User: Which surface of the target, an NmrA-like domain-containing protein from Penicillium, does this antibody Fv cover?

Target: MGLADFMKGGEHEAAASEIMNMDISTELSAPLVAKHLVYQAAGGYDKVCEARGKPESIEKAQEMMSLFWTAFLAKFIENGVKIDNEAEVKSEAERLSKQVLIDSGEYQS

Starting design: VH: EVQLQQSGPELVKPGASVKMSCKASGYTFTRPNMHWVKQKPGQGLEWIGYIDPESGDTKYNEKFKGKATLTSDKSSSTAYMELSSLTSEDSAVYYCARPFFREYWGQGTLVTVSA VL: DIVMTQSPATLSVTPGDRVSLSCRASQSTYGFTHWYRQKSHESPRLLIKYWWKLTSGIPSRFSGSGSGSDFTLSINSVEPEDVGVYYCQNDEHMILTFGSGTKLEIK

A model of the two together, with the target as the first chain:
């Protein structure tokens, strides 16, 4: 079972769905954006793990997740998405990425 | 439902200019950027540039600088592209597209440049 | 600038065949490569976002795979409605770069 499957039906998938149905001119809260980004990053993470196996440590897994959600955040910014606190998005995405890796049973804290 | 409705086909003479439109409906016409894409008959897709409907800022593929001019009008939710100094190389279908969030494409505007 | 190289240029197949279309980016790109299909006289239609994510409403016989700079679109059982031209496309830095296309046709 992949990380994205673990997150289905949860608050991250809900945030991703909510954002995709919003008018893009809406200023988004940092917690909402962070949940969306981590959910999308989990999809990419799972695909890399299918090809190359699970990272050897939670630190390496967090690094891989951050490659994805950072790229997706940059995409949001480049497209003019308005976010109330960009720095908070980054800190929340980092926290949530670690939390889902632990909560899914992929790693121990 | 989001729709991008483009203006009808154009038959124009070499050396003239043409201005086509892309009317957006079903969302607030601001960001994200509106892109324009060229496709000559039987050929692939070529990016022209984009416009930010909120700010009016543009970015062009270097190949189309001086050929294409992108503008927009927020009050009518319409993006425009003007092609200048037309030659037979400009005969193509031109698409507007909004590729971010949910992706939408217009139906295309056929431009035929004929002496 | 990123260049997208597609192969083959044309695939002629029989319905039911499994096919794979190849796309290579001139440099590594992580979440910015997508797949489109364009049917005759229609606008391009997004099939796969971010090289792996199947778009809502696209049949599950379509799938995307790849890593870094090499990407594959697979159709596990081609149907007649799948004819058209397939483009990979990169949108890094808001620049849309299309591959030259792979034409899929029925024998």
């Amino acid at each position: 079972m992949g990380l994205a499957d673990f997150m289905k039906g949860g608050e991250h998938e809900a945030a991703a769905s909510e954002i995709m149905n919003m008018d893009i001119s809406t200023e988004l809260s940092a917690p909402l954006v962070a949940k969306h980004l981590v959910y999308q990053a989990a999809g990419g993470y799972d695909k890399v793990c299918e090809a190359r196996g699970k990272p050897e440590s939670i630190e390496k897994a967090q690094e891989m997740m951050s490659l994805f959600w950072t790229a997706f955040l940059a995409k949001f910014i480049e497209n003019g998405v308005k976010i109330d606190n960009e720095a908070e998005v980054k800190s929340e995405a980092e926290r949530l990425s670690k939390q889902v890796l632990i909560d899914s049973g992929e790693y121990q804290s | 439902e989001v729709q991008l409705q483009q203006s009808g086909p154009e038959l124009v003479k070499p050396g003239a200019s043409v201005k086509m439109s892309c009317k957006a409906s079903g969302y607030t016409f601001t960001r994200p950027n509106m892109h324009w894409v060229k496709q000559k008959p039987g050929q692939g897709l070529e990016w022209i540039g984009y416009i930010d409907p909120e700010s009016g800022d543009t970015k062009y593929n270097e190949k189309f600088k001086g050929k294409a001019t992108l503008t927009s009008d927020k009050s009518s939710s319409t993006a425009y592209m003007e092609l200048s100094s037309l030659t037979s190389e400009d005969s193509a279908v031109y698409y507007c597209a909004r590729p971010f969030f949910r992706e939408y494409w217009g139906q295309g505007t056929l431009v035929t440049v004929s002496a | 600038d990123i260049v997208m190289t597609q192969s083959p240029a044309t695939l002629s197949v029989t319905p039911g065949d499994r096919v794979s279309l190849s796309c290579r980016a001139s440099q590594s790109t992580y979440g910015f490569t997508h797949w489109y299909r364009q049917k005759s006289h229609e606008s391009p239609r997004l099939l796969i976002k971010y090289w792996w994510k199947l778009t809502s409403g696209i049949p599950s016989r379509f799938s995307g795979s790849g890593s870094g700079s090499d990407f594959t679109l697979s159709i596990n059982s081609v149907e007649p409605e799948d004819v058209g031209v397939y483009y990979c496309q990169n949108d890094e830095h808001m620049i849309l770069t299309f591959g030259s296309g792979t034409k899929l046709e029925i024998k």

Advisor: It covers a mostly helical patch and adjoining loops. The heavy chain lies over hydrophobic residues such as M20, I24 and F76, while the light chain reaches K47, F68, F72 and K75. All structures here are modeled, and every binding outcome is a prediction drawn from them, not a measurement. Binder residues carry H: or L:, target residues have no prefix, and numbering is sequential along each chain.

User: What does H:P32->Y do?

Advisor: It ranks far lower than the start. This CDR-H1 proline rests against I24, and with tyrosine the complex has no reliable predicted arrangement. The large ring may be hard to fit beside that loop.

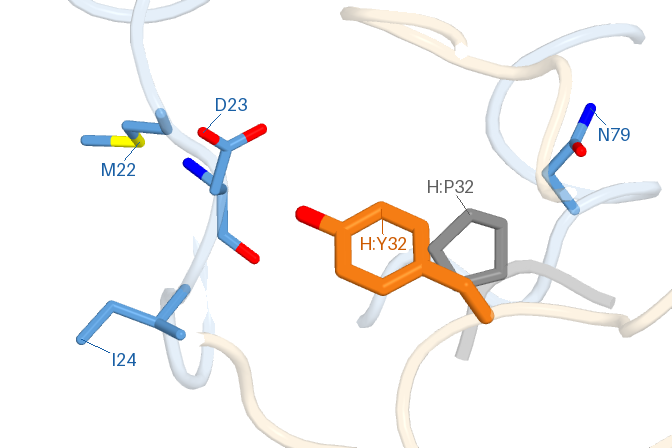
H:P32->Y near target M22, D23, I24 and N79, with the old side chain gray, the new one orange and target residues blue. These views use one predicted model apiece and draw its polar contacts as dashes; the text counts only contacts that most of the models share.

User: And H:R31->Y, next door?

Advisor: The calculation disfavors it relative to the start. Arginine touches G80 and hydrogen-bonds to its backbone, though it sits near the like-charged K82. Tyrosine instead lies against I24, S25 and K82. Relieving the repulsion apparently does not make up for the lost bond.

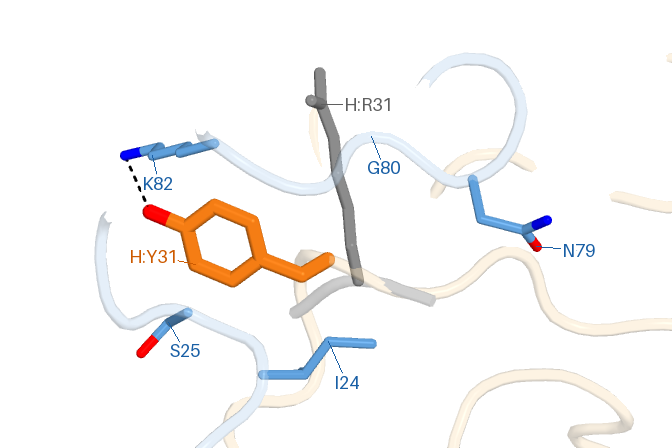
H:R31->Y with target I24, S25, N79, G80 and K82.

User: How does H:R102->T fare?

Advisor: It is predicted to bind far more weakly than the start. This CDR-H3 arginine hydrogen-bonds to N21 and the backbone of M20. Threonine is probably too short to reach them, and the variant cannot be placed with confidence.

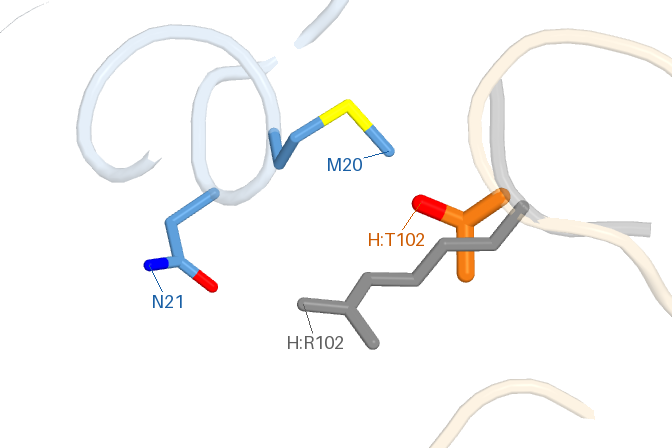
H:R102->T beside target M20 and N21.

User: What about H:P32->S?

Advisor: Serine ranks lower than the starting proline. No dependable binding geometry emerges, perhaps because a small polar residue offers I24 less nonpolar surface and loosens the loop.

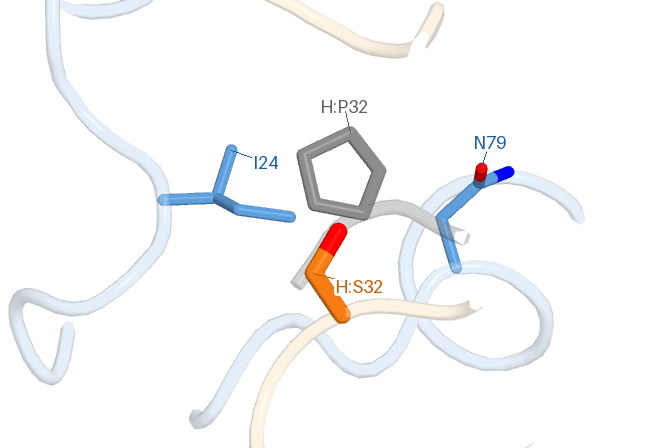
H:P32->S near target I24 and N79.

User: What happens with L:W52->N?

Advisor: It is expected to reduce affinity sharply from the start. The CDR-L2 tryptophan covers G43, G44 and K47, where the glycines leave a flat helix face that plausibly suits a broad ring. With the small, polar asparagine, the docking becomes uncertain.

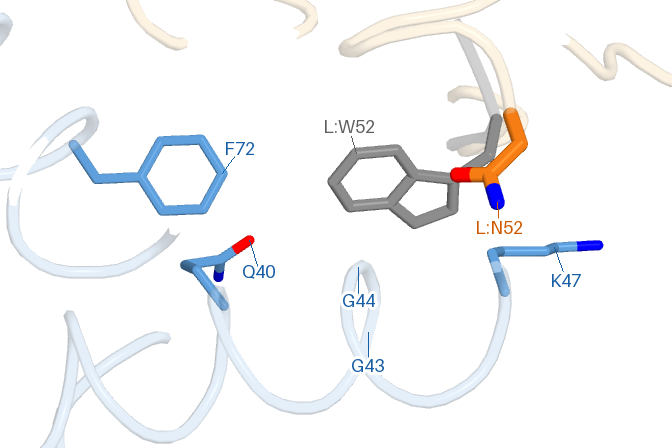
L:W52->N laid onto the earlier design's pose, with target Q40, G43, G44, K47 and F72.

User: And H:P32->V?

Advisor: Valine is disfavored against the start. It keeps the I24 contact, while H:R31 gains contact with I24 and H:N33 with N79. However, H:F100 loses I24, and H:R31 gives up its G80 hydrogen bond as it leaves the vicinity of K82. Proline may therefore help position its neighbors.

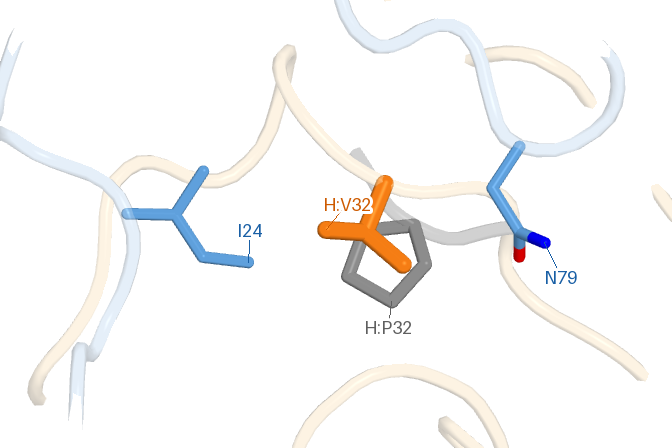
H:P32->V beside target I24 and N79.

User: What does L:D91->W do?

Advisor: It ranks far below the start. This CDR-L3 aspartate holds K75 through a salt bridge and a backbone hydrogen bond. Tryptophan removes the charge and adds bulk, either of which could explain why no trustworthy complex is predicted.

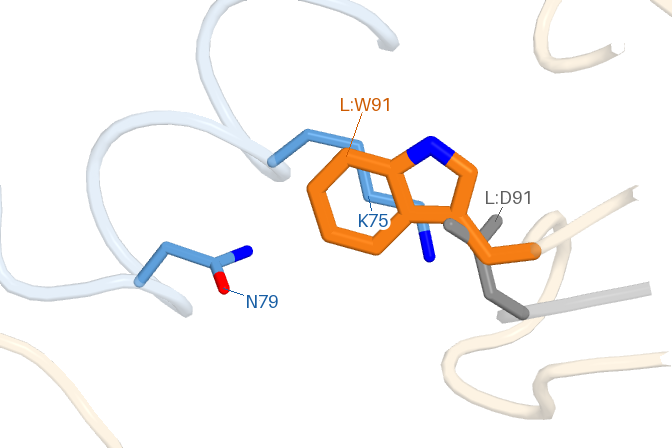
L:D91->W with target K75 and N79.

User: How about L:W51->F?

Advisor: The calculation favors it over the start, so it becomes the running best. Tryptophan at this CDR-L2 position touches K47, while phenylalanine meets both K47 and F68. The smaller ring seems to fit well enough to offset losing the H:R102 hydrogen bond to N21 and the backbone hydrogen bond between L:D91 and K75.

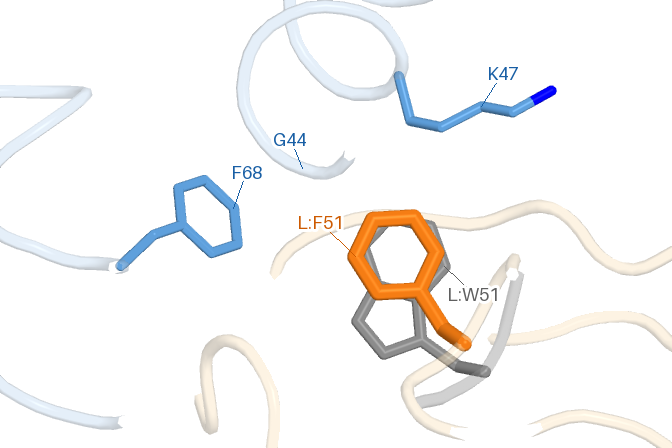
L:W51->F among target G44, K47 and F68.

User: On that background, what does H:R31->G do?

Advisor: Predicted binding is much weaker. In the running best, arginine lies along I24, S25 and K82, despite the lysine's like charge. Glycine has no side chain to supply this packing and may make the loop too flexible, and the binder's placement is left unresolved.

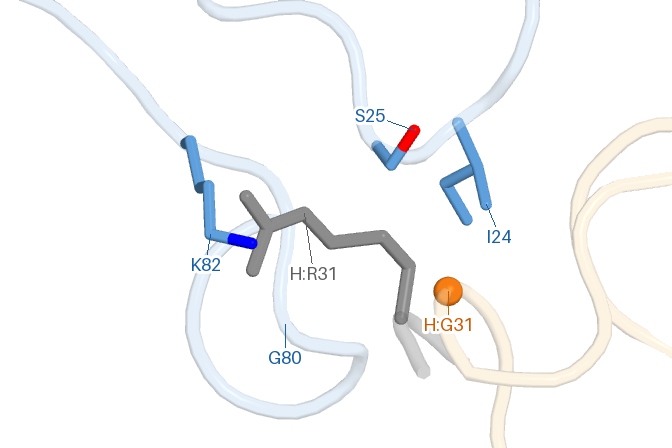
H:R31->G near target I24, S25, G80 and K82.

User: What if H:P32->Y is made on the running best?

Advisor: It ranks lower. This time tyrosine has a defined position against I24, and H:R102 regains its bond to N21, so the contacts do not explain the drop. Proline stays.

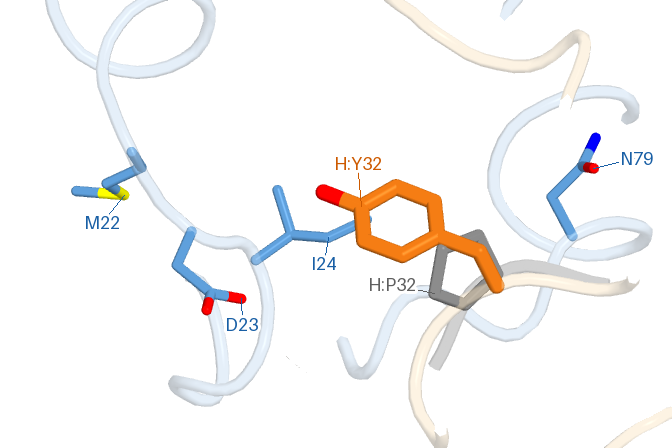
H:P32->Y with target M22, D23, I24 and N79.

User: And L:E92->V?

Advisor: It is strongly disfavored against the running best. The CDR-L3 glutamate has no steady target contact, and valine only grazes K75. Elsewhere, L:F32 gains F72 and L:D91 recovers its backbone bond with K75, but L:Y30 loses F68, L:W52 loses G44, and L:K53 loses its hydrogen bond to Q40. The glutamate may indirectly support how the light chain sits.

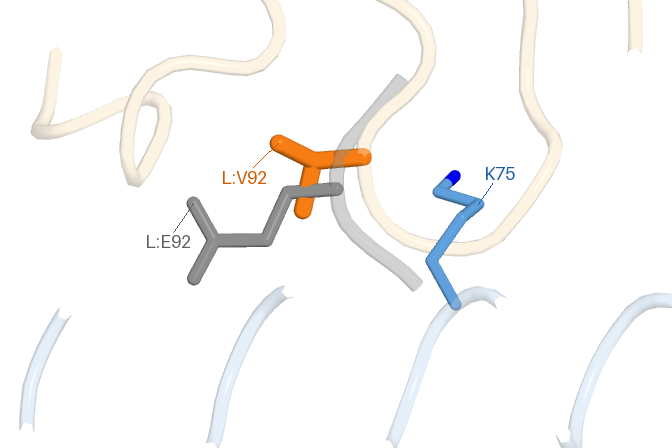
L:E92->V beside target K75.

User: What comes of L:D91->G?

Advisor: Affinity is expected to fall far below that of the running best. Glycine cannot form the salt bridge to K75, and the model finds no convincing fit. Since a tiny replacement fares badly just as a bulky one does, the missing charge is the likely common cause.

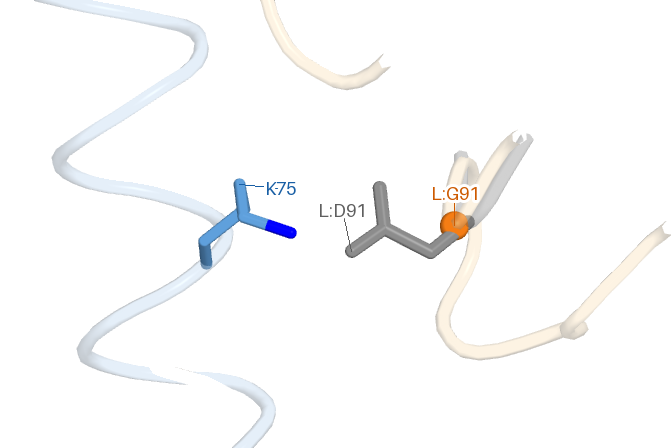
L:D91->G laid onto the earlier design's pose, with target K75.

User: How does the trial of H:F101->L turn out?

Advisor: It is predicted to bind more tightly and joins L:W51->F in the running best. Phenylalanine in CDR-H3 contacts I19, M20, I24 and F76, and leucine keeps all but I24. Meanwhile H:R102 gains hydrogen bonds to N21 and the M20 backbone, and the L:G31 backbone bonds to K75. A smaller hydrophobic side chain may let these polar groups settle closer.

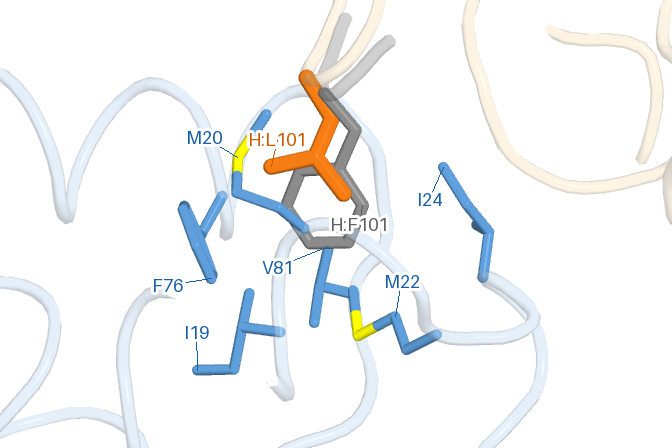
H:F101->L among target I19, M20, M22, I24, F76 and V81.

User: What about L:D91->P?

Advisor: It ranks far lower than the running best. Aspartate's salt bridge to K75 is again impossible, and no clear binding mode appears. Proline might also distort the loop, but charge loss fits every replacement tried here.

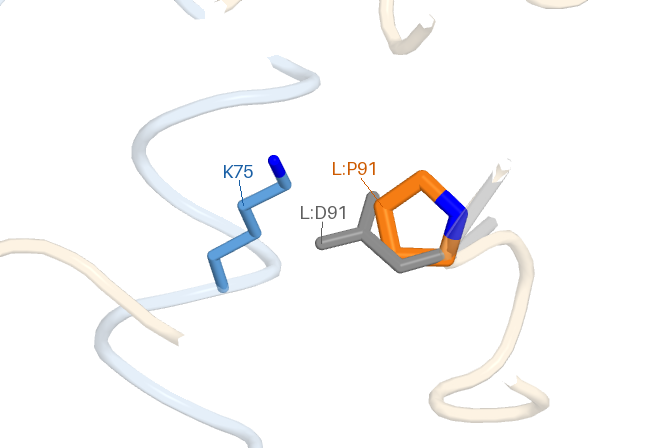
L:D91->P laid onto the earlier design's pose, with target K75.

User: And H:F100->Y?

Advisor: The calculation heavily disfavors it against the running best. This CDR-H3 phenylalanine nestles among I24, K75, F76, N79 and V81, whereas the tyrosine variant has no reliable placement. The largely nonpolar pocket probably lacks room or a partner for the added hydroxyl.

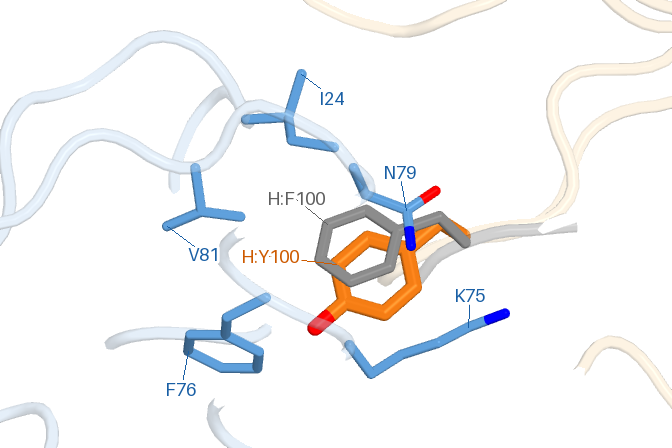
H:F100->Y with target I24, K75, F76, N79 and V81.

User: What does L:F32->Y do?

Advisor: It is expected to enhance affinity over the running best and is carried forward. Phenylalanine in CDR-L1 touches A71 and K75, while tyrosine touches only A71. No new hydrogen bond appears, so the contacts leave the gain unexplained.

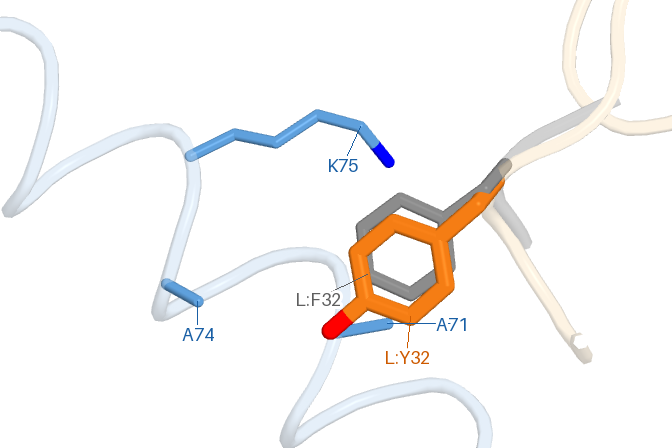
L:F32->Y near target A71, A74 and K75.

User: Which design ranks highest overall?

Advisor: The one combining L:W51->F, H:F101->L and L:F32->Y. It ranks far higher than the start, and its interface is predicted with confidence.

Final design: VH: EVQLQQSGPELVKPGASVKMSCKASGYTFTRPNMHWVKQKPGQGLEWIGYIDPESGDTKYNEKFKGKATLTSDKSSSTAYMELSSLTSEDSAVYYCARPFLREYWGQGTLVTVSA VL: DIVMTQSPATLSVTPGDRVSLSCRASQSTYGYTHWYRQKSHESPRLLIKYFWKLTSGIPSRFSGSGSGSDFTLSINSVEPEDVGVYYCQNDEHMILTFGSGTKLEIK

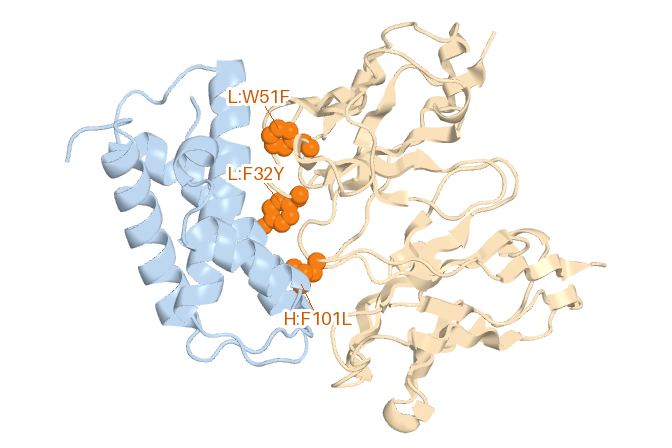
The whole final complex, with the target pale blue, the binder pale orange and side chains that differ from the start as orange spheres.

User: So what does this target want from a binder?

Advisor: The predictions favor a closely fitted hydrophobic center, with phenylalanine at H:100 and leucine at H:101 against the patch around M20, I24 and F76. On the light chain they favor aromatics: broad tryptophan at L:52 over G43 and G44, smaller phenylalanine at L:51 against K47 and F68, and tyrosine at L:32 beside A71.

Around these they favor aspartate at L:91 to pair with K75, arginine at H:102 to reach N21 and the M20 backbone, and arginine at H:31 and proline at H:32 along the loops bearing G80 and I24. They disfavor removing the charge at L:91, adding a hydroxyl at H:100, replacing the H:32 proline, or putting short side chains at H:31, H:102 or L:52. They also favor keeping glutamate over valine at L:92, even though it makes no steady contact with the target.